Biochemist: The target is an Ead/Ea22-like family protein from Enterobacteriaceae: MSNINKQALNQEKIEWLNKLADMEYCKSNPGHWLMSLKDTNMLAKLALRSVALLDELEAAEKKAVEMPTFDGYVPHVARELQAAFRIACDNAGINVTAAGKGE

The starting design is an 80-residue minibinder: MSLKLKKEMKRVKKLLESILERYAKAEGLKSIDEFMEAVKNGKLDNAFSNYIFPGMSKEKAKEILKAMILQAYKFIKAAQ

Predicted complex (target, then binder):
């Protein structure tokens, strides 16, 4: 699927969408094609939000940390700490790679 | 990805789907995919030409409307 994850909006278009996200600007538009004024405003707001969310997704996908070994602990404690570390990373949206192994 | 990010993406996806599905149906189309094809192939261009933004040419307005719809479509596909 080409371009599914790429943004459709450049900076110029984002500036125009910020104007459409302002309802007073939308009210000044006399000719709405098939969309209501409210829907045009909402679509602009959501499209702008989608840009930020895709940027966050891309950043999260690039994050990775290596699983710590916890060498200062006996093996069963080290394993428990690694499990807690994985849970914390999952909650933070951080990918965890195995120590000394590939992903 | 964080649970917060996953939840927000799902929320925005559902809202965008609701809007695009409604206008696809209004155009007699059966899906958002068909709506997007109509946008891309110029089938809706006359409707876009009636939409006037202060300070913007008609050609720019058409460009902005199409880009907004394309961004929504790409997000919907990326979110699911």
């Amino acid at each position: 699927m080409s371009n599914i994850n790429k943004q459709a909006l450049n900076q110029e278009k984002i500036e125009w969408l910020n104007k459409l996200a302002d309802m007073e600007y939308c009210k000044s538009n006399p000719g709405h094609w098939l969309m209501s004024l409210k829907d045009t405003n909402m679509l602009a707001k959501l499209a702008l939000r989608s840009v930020a969310l895709l940027d966050e997704l891309e950043a999260a996908e690039k994050k990775a940390v290596e699983m710590p070994t916890f060498d200062g602990y006996v093996p069963h404690v080290a394993r428990e700490l690694q499990a807690a570390f994985r849970i914390a990373c999952d909650n933070a949206g951080i990918n965890v790679t195995a120590a000394g192994k590939g992903e | 990805m964080s649970l917060k990010l996953k939840k927000e993406m799902k929320r925005v996806k559902k809202l965008l789907e609701s809007i695009l599905e409604r206008y696809a149906k209004a155009e007699g189309l059966k899906s958002i995919d068909e709506f997007m094809e109509a946008v891309k192939n110029g089938k809706l261009d006359n409707a876009f030409s009636n939409y006037i933004f202060p300070g913007m040419s008609k050609e720019k307005a058409k460009e902005i409307l199409k880009a907004m719809i394309l961004q929504a479509y790409k997000f919907i596909k990326a979110a699911q």

Where do they meet?

Structural biologist: Binder helix 1 lies along target Met42, Leu46, Leu53 and Leu57. Binder helix 4 covers target Trp16, Leu17, Leu43 and Leu54, while the loop before it meets the target's stretch from Tyr25 to Trp33. All structures and binding outcomes here are predictions, with no experiments behind them.

Biochemist: How do E27D and F53Y change binding?

Structural biologist: They leave predicted binding as is, so the starting design remains the current lead. In the binder's loop, Tyr53 keeps an aromatic ring against target Leu20 and Tyr25 but loses the backbone hydrogen bond to Asn29. Binder Glu27 only grazes target Leu34, so the shorter aspartate has little to lose.

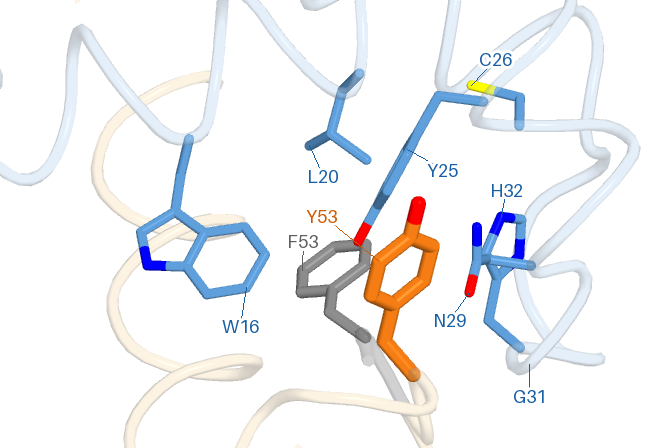
F53Y near target Leu20, Tyr25 and Asn29, with the old side chain gray, the new one orange and target residues blue. Here and below, any dashes link polar atoms that lie close in one sampled model; the description keeps to bonds found in a majority of the models.

Biochemist: Do Y23V, E27M and F53L weaken or strengthen binding?

Structural biologist: Neither; predicted binding is steady. On binder helix 1, Val23 still touches target Leu34 and Met35 but lacks a hydroxyl for Asp39. Binder Leu53 retains only target Leu20. Binder Met27 gains nonpolar contact with target Trp33 and Leu34, which may compensate.

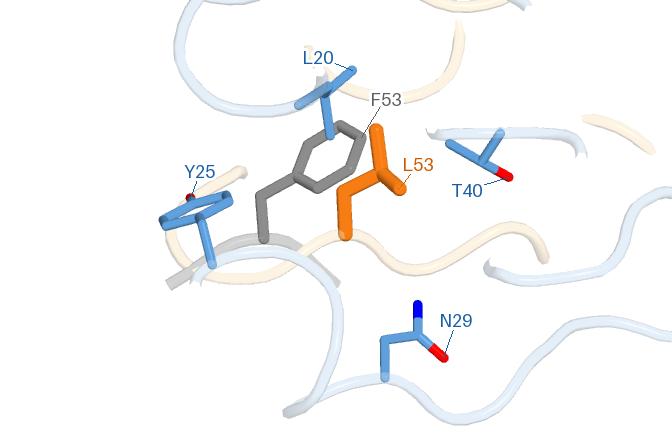
F53L beside target Leu20, Tyr25, Asn29 and Thr40.

Biochemist: Is the design with F48W and K74Y a stronger binder or a weaker one?

Structural biologist: Neither; it is predicted to bind equivalently. Enlarging binder Phe48 on helix 3 loses its contact with target Trp33. On binder helix 4, Tyr74 rests against target Ile4 and Asn5, whereas lysine only skims nearby residues. The two changes may cancel.

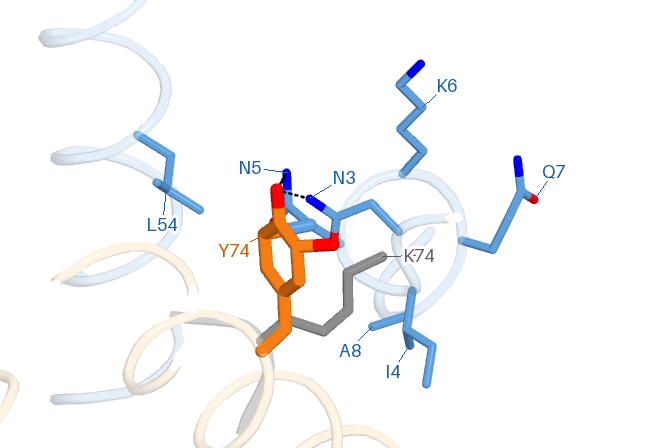
K74Y beside the target segment from Asn3 to Ala8.

Biochemist: Should I prioritize L5V, L44P and L70N?

Structural biologist: No; predicted binding falls. Binder Val5 no longer reaches target Leu57, and polar Asn70 on the binder mostly lets go of target Ala8. Binder position 44 has no steady target contact either way, but proline could disturb helix 3. Any of these may be responsible.

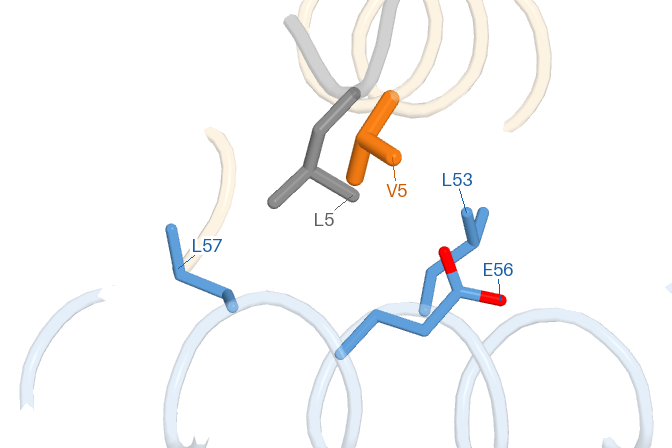
L5V beside target Leu53, Glu56 and Leu57.

Biochemist: What do M1G, L15K and F53D do to binding?

Structural biologist: Computed binding stays where it is. Binder Gly1 gives up target Leu57, while binder Lys15 still lies against target Leu46, presumably through its hydrocarbon stem. Binder Asp53 swaps ring packing for a hydrogen bond to target Tyr25, suggesting that the ring is dispensable here.

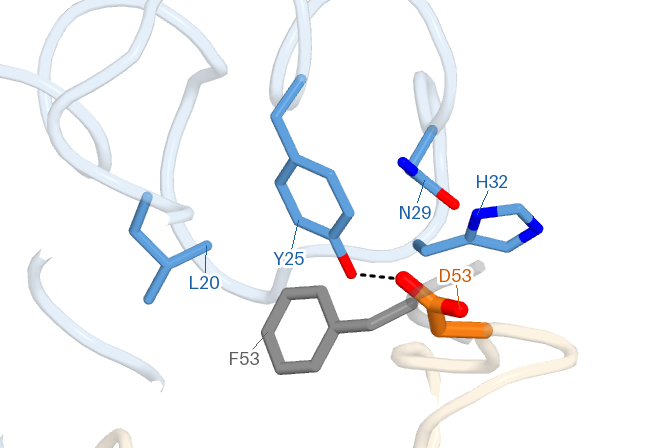
F53D with target Leu20, Tyr25, Asn29 and His32.

Biochemist: Do F48Y, F53W and P54L strengthen binding or weaken it?

Structural biologist: Neither, in the predictions. Binder Tyr48 shifts from target Trp33 to Leu34, while the bulky binder Trp53 takes up target Trp33 and keeps Leu20. Binder Leu54 preserves the backbone hydrogen bond to target Tyr25. The region seems able to exchange partners.

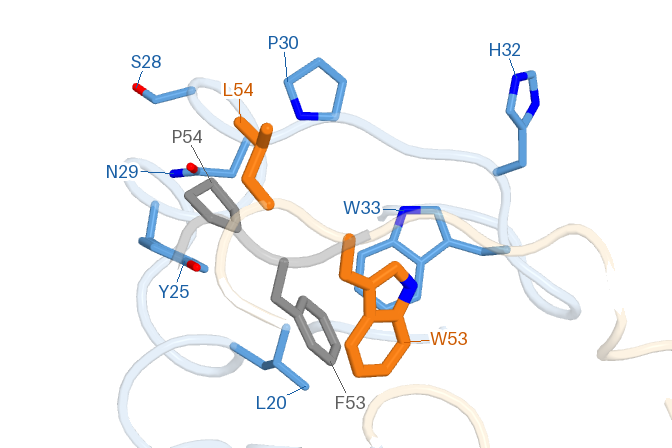
F53W and P54L among target Leu20, Tyr25, Asn29 and Trp33.

Biochemist: Which describes N50S with P54K, stronger or weaker?

Structural biologist: Neither; modelled binding is equivalent. Binder position 50 stays at the fringe, near target His32. Binder Lys54 loses the proline ring's packing against target Tyr25 and Ser28 but keeps the hydrogen bond to Tyr25, which uses the binder's backbone.

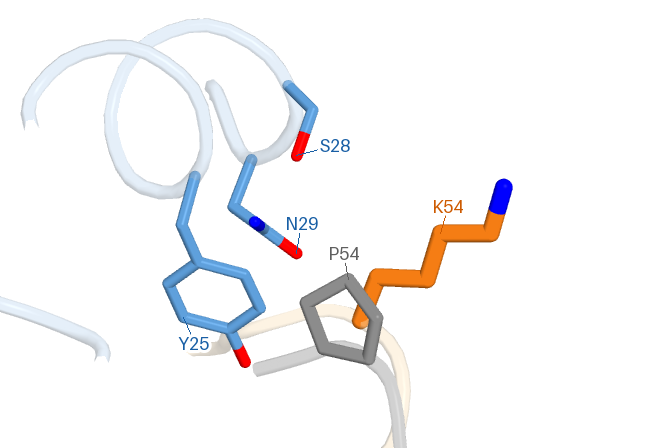
P54K beside target Tyr25, Ser28 and Asn29.

Biochemist: Does K74R with F75N deserve priority?

Structural biologist: No; predicted binding falls sharply. Binder Phe75 sits against target Ser50, Leu53 and Leu54. Asparagine hydrogen-bonds to that serine but loses Leu53, and binder helix 1 sheds contacts too. Binder Arg74 stays peripheral, so I suspect the small polar side chain among leucines, though the edits aren't separated.

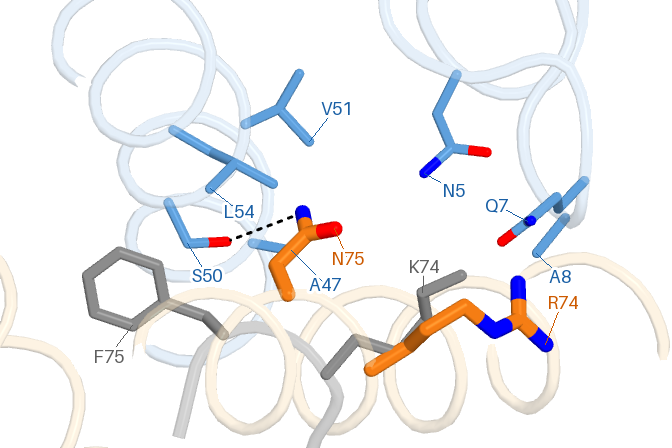
F75N and K74R near target Gln7, Ala8, Ser50 and Leu54.

Biochemist: How does binding respond to L15V, L44M and K60H?

Structural biologist: It is predicted to stay level. Binder Val15 keeps nonpolar contact with target Leu46, and binder Met44 stays off the interface. Binder His60 replaces a salt bridge to target Glu12 with a hydrogen bond, and binder Glu63 loses its bridge to target Lys13. Those charge pairs appear expendable.

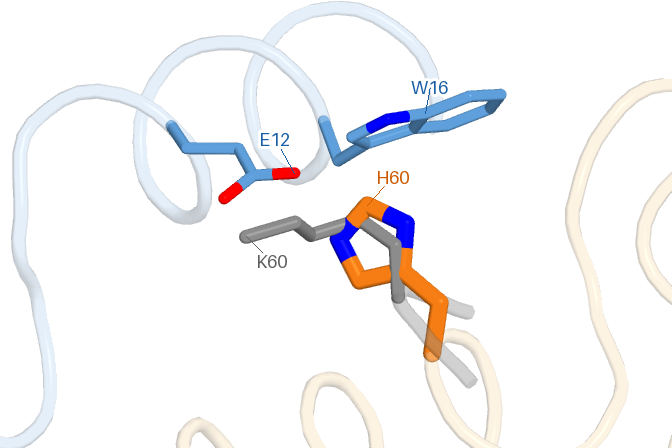
K60H beside target Glu12 and Trp16.

Biochemist: Do R22H, I52R and P54K weaken or strengthen binding?

Structural biologist: They strengthen predicted binding, and this design becomes the current lead. Binder His22 loses arginine's salt bridge to target Asp39, and binder Arg52 only brushes target Asn29. Binder Lys54 keeps its backbone bond to target Tyr25, while binder Phe53 gains target Cys26. These contacts don't readily explain the improvement.

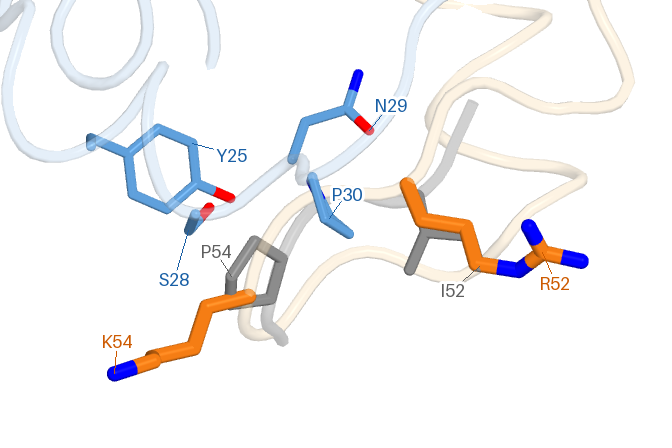
P54K and I52R near target Tyr25, Ser28, Asn29 and Pro30.

Biochemist: With L65V, M68I and F75W, is the binder stronger or weaker than the current lead?

Structural biologist: Far weaker in the predictions, with no reliable placement on the target, so the new contacts are unknown. In the current lead, binder Met68 nestles among target Leu17, Leu20, Leu43 and Ala44, and binder Phe75 meets target Leu53 and Leu54. Branched isoleucine or bulky tryptophan may fit poorly there. Binder Leu65 has no steady contact, but valine could destabilize helix 4.

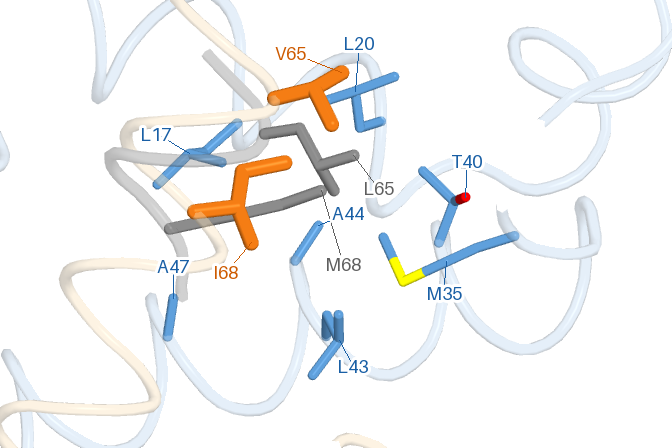
M68I and L65V with target Leu17, Leu20, Met35 and Leu43.

Biochemist: Should I favor E27Y with F53Y?

Structural biologist: There's no particular reason to; expected binding is unchanged. Binder Tyr27 touches target Leu34, as glutamate does in the current lead. Binder Tyr53 keeps all of phenylalanine's partners, so its hydroxyl seems to add little.

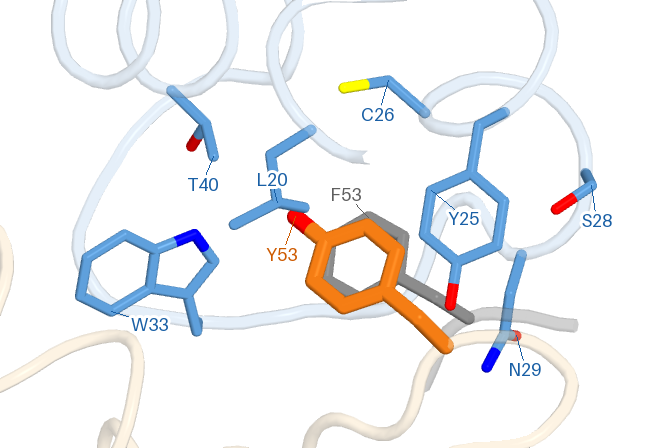
F53Y among target Leu20, Tyr25, Cys26 and Asn29.

Biochemist: Briefly, what is the effect of Y23L and F53G?

Structural biologist: They erode predicted binding. Binder Leu23 keeps target Met35 but loses Leu34 and the hydrogen bonds to Ser36 and Asp39. Binder Gly53 has no side chain to pack, and its neighbor Lys54 loses the backbone bond to target Tyr25. The earlier design with Y23V and F53L holds level, so glycine's flexibility may contribute.

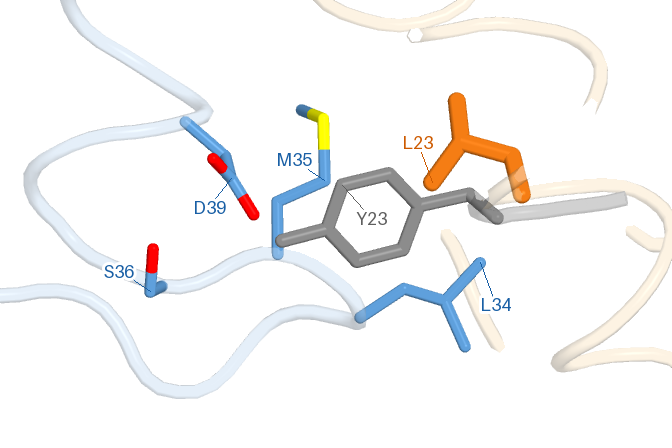
Y23L beside target Leu34, Met35, Ser36 and Asp39.

Biochemist: Does L16I with Y51D strengthen or weaken binding?

Structural biologist: It strengthens computed binding, and both edits join the current lead. Binder Ile16 keeps target Leu46 and adds Leu43. Binder Asp51 leaves target His32, hydrogen-bonds to Asn29 and touches Trp33. Binder Ile19 also gains target Met35 and Leu43. Broader hydrophobic packing may help, but neither edit is isolated.

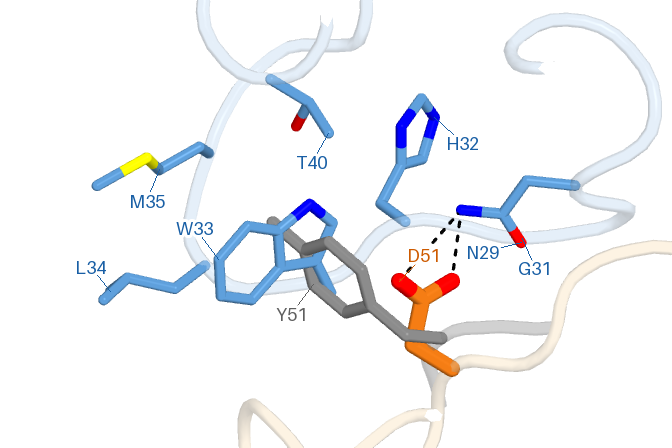
Y51D near target Asn29, His32 and Trp33.

Biochemist: Do D51Y and R52D make a stronger binder or a weaker one?

Structural biologist: Neither; it should bind equivalently, by prediction. Binder Tyr51 lies along target Gly31, His32 and Trp33, with a backbone bond to His32, while binder Asp52 takes over bonding to target Asn29 through a backbone contact. Aspartate therefore seems not to be essential at binder position 51.

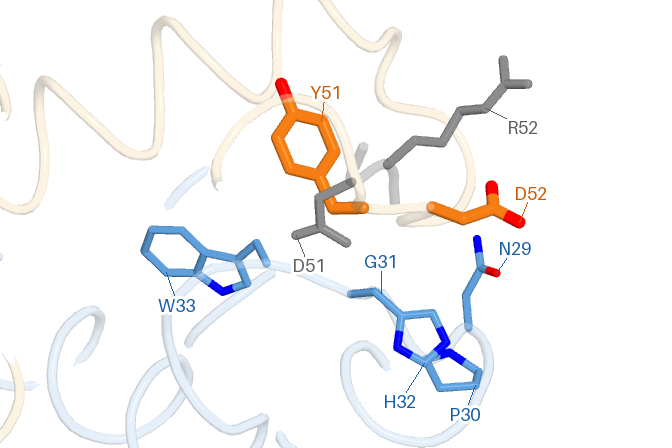
D51Y and R52D along the target loop from Asn29 to Trp33.

Biochemist: Would you prioritize K6L, H22K and N50K?

Structural biologist: Not especially; predicted binding is unchanged. Binder Leu6 stays off the interface, and binder Lys50, like asparagine, only grazes target His32. Binder Lys22 restores a salt bridge to target Asp39 without evident benefit, perhaps because water competes for those charges.

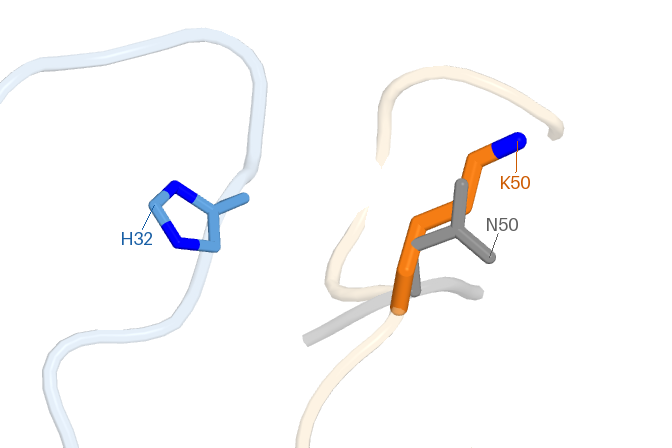
N50K beside target His32.

Biochemist: How do D51H and F53P alter binding?

Structural biologist: They reduce modelled binding. Binder His51 trades the bond to target Asn29 for a backbone bond to Leu34. Binder Pro53 abandons target Leu20, Tyr25, Cys26 and Asn29 for Trp33, and binder helix 1 loses contacts with target Leu34 and Met35. Proline's rigidity may reshape the loop, though histidine could share the blame.

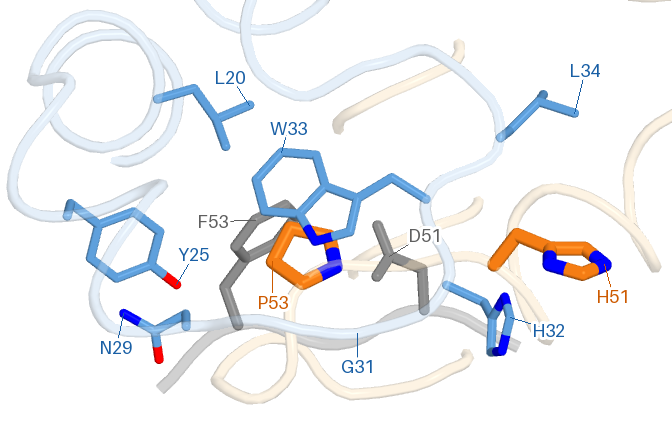
F53P and D51H near target Leu20, Tyr25, Trp33 and Leu34.

Biochemist: Which design comes out best overall?

Structural biologist: The one carrying L16I, R22H, Y51D, I52R and P54K. It has a confidently modelled interface and is predicted to bind far better than the start: MSLKLKKEMKRVKKLIESILEHYAKAEGLKSIDEFMEAVKNGKLDNAFSNDRFKGMSKEKAKEILKAMILQAYKFIKAAQ

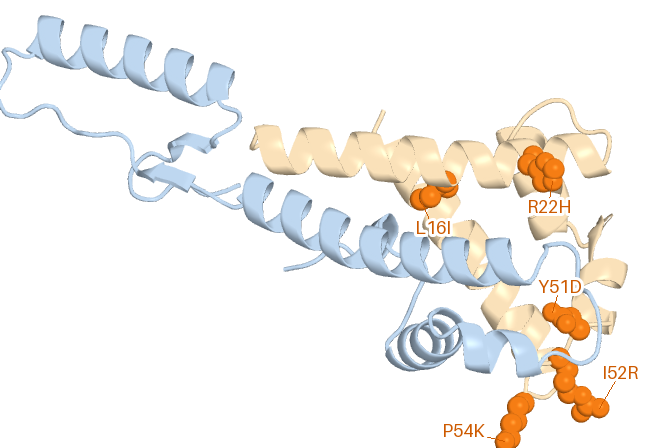
The final complex, with the target pale blue, the binder pale orange and side chains that differ from the start as orange spheres.

Biochemist: What does this target want from a binder?

Structural biologist: The predictions favor a broad hydrophobic face. On binder helix 4, keep flexible Met68 against target Leu17 and Leu43, and aromatic Phe75 against target Leu53 and Leu54. Between them, binder Gln71 hydrogen-bonds to target Gln7 and Ser50, though no edit tests it. On binder helix 1, nonpolar Leu5, Met9, Val12, Ile16 and Ile19 follow the target's leucine-rich helix, and binder Tyr23 combines packing with hydrogen bonds to target Ser36 and Asp39.

The binder's loop is more permissive: position 53 accepts aromatics, leucine or aspartate in the combinations tried, and position 54 keeps its backbone bond with different side chains. Salt bridges from binder positions 22 and 60 seem optional. Because the edits come in groups, the cautions are inferences, but the predictions disfavor designs with asparagine or tryptophan at binder position 75, beta-branched residues at 65 and 68, glycine or proline at 53, or proline in helix 3 alongside trimmed nonpolar contacts at 5 and 70.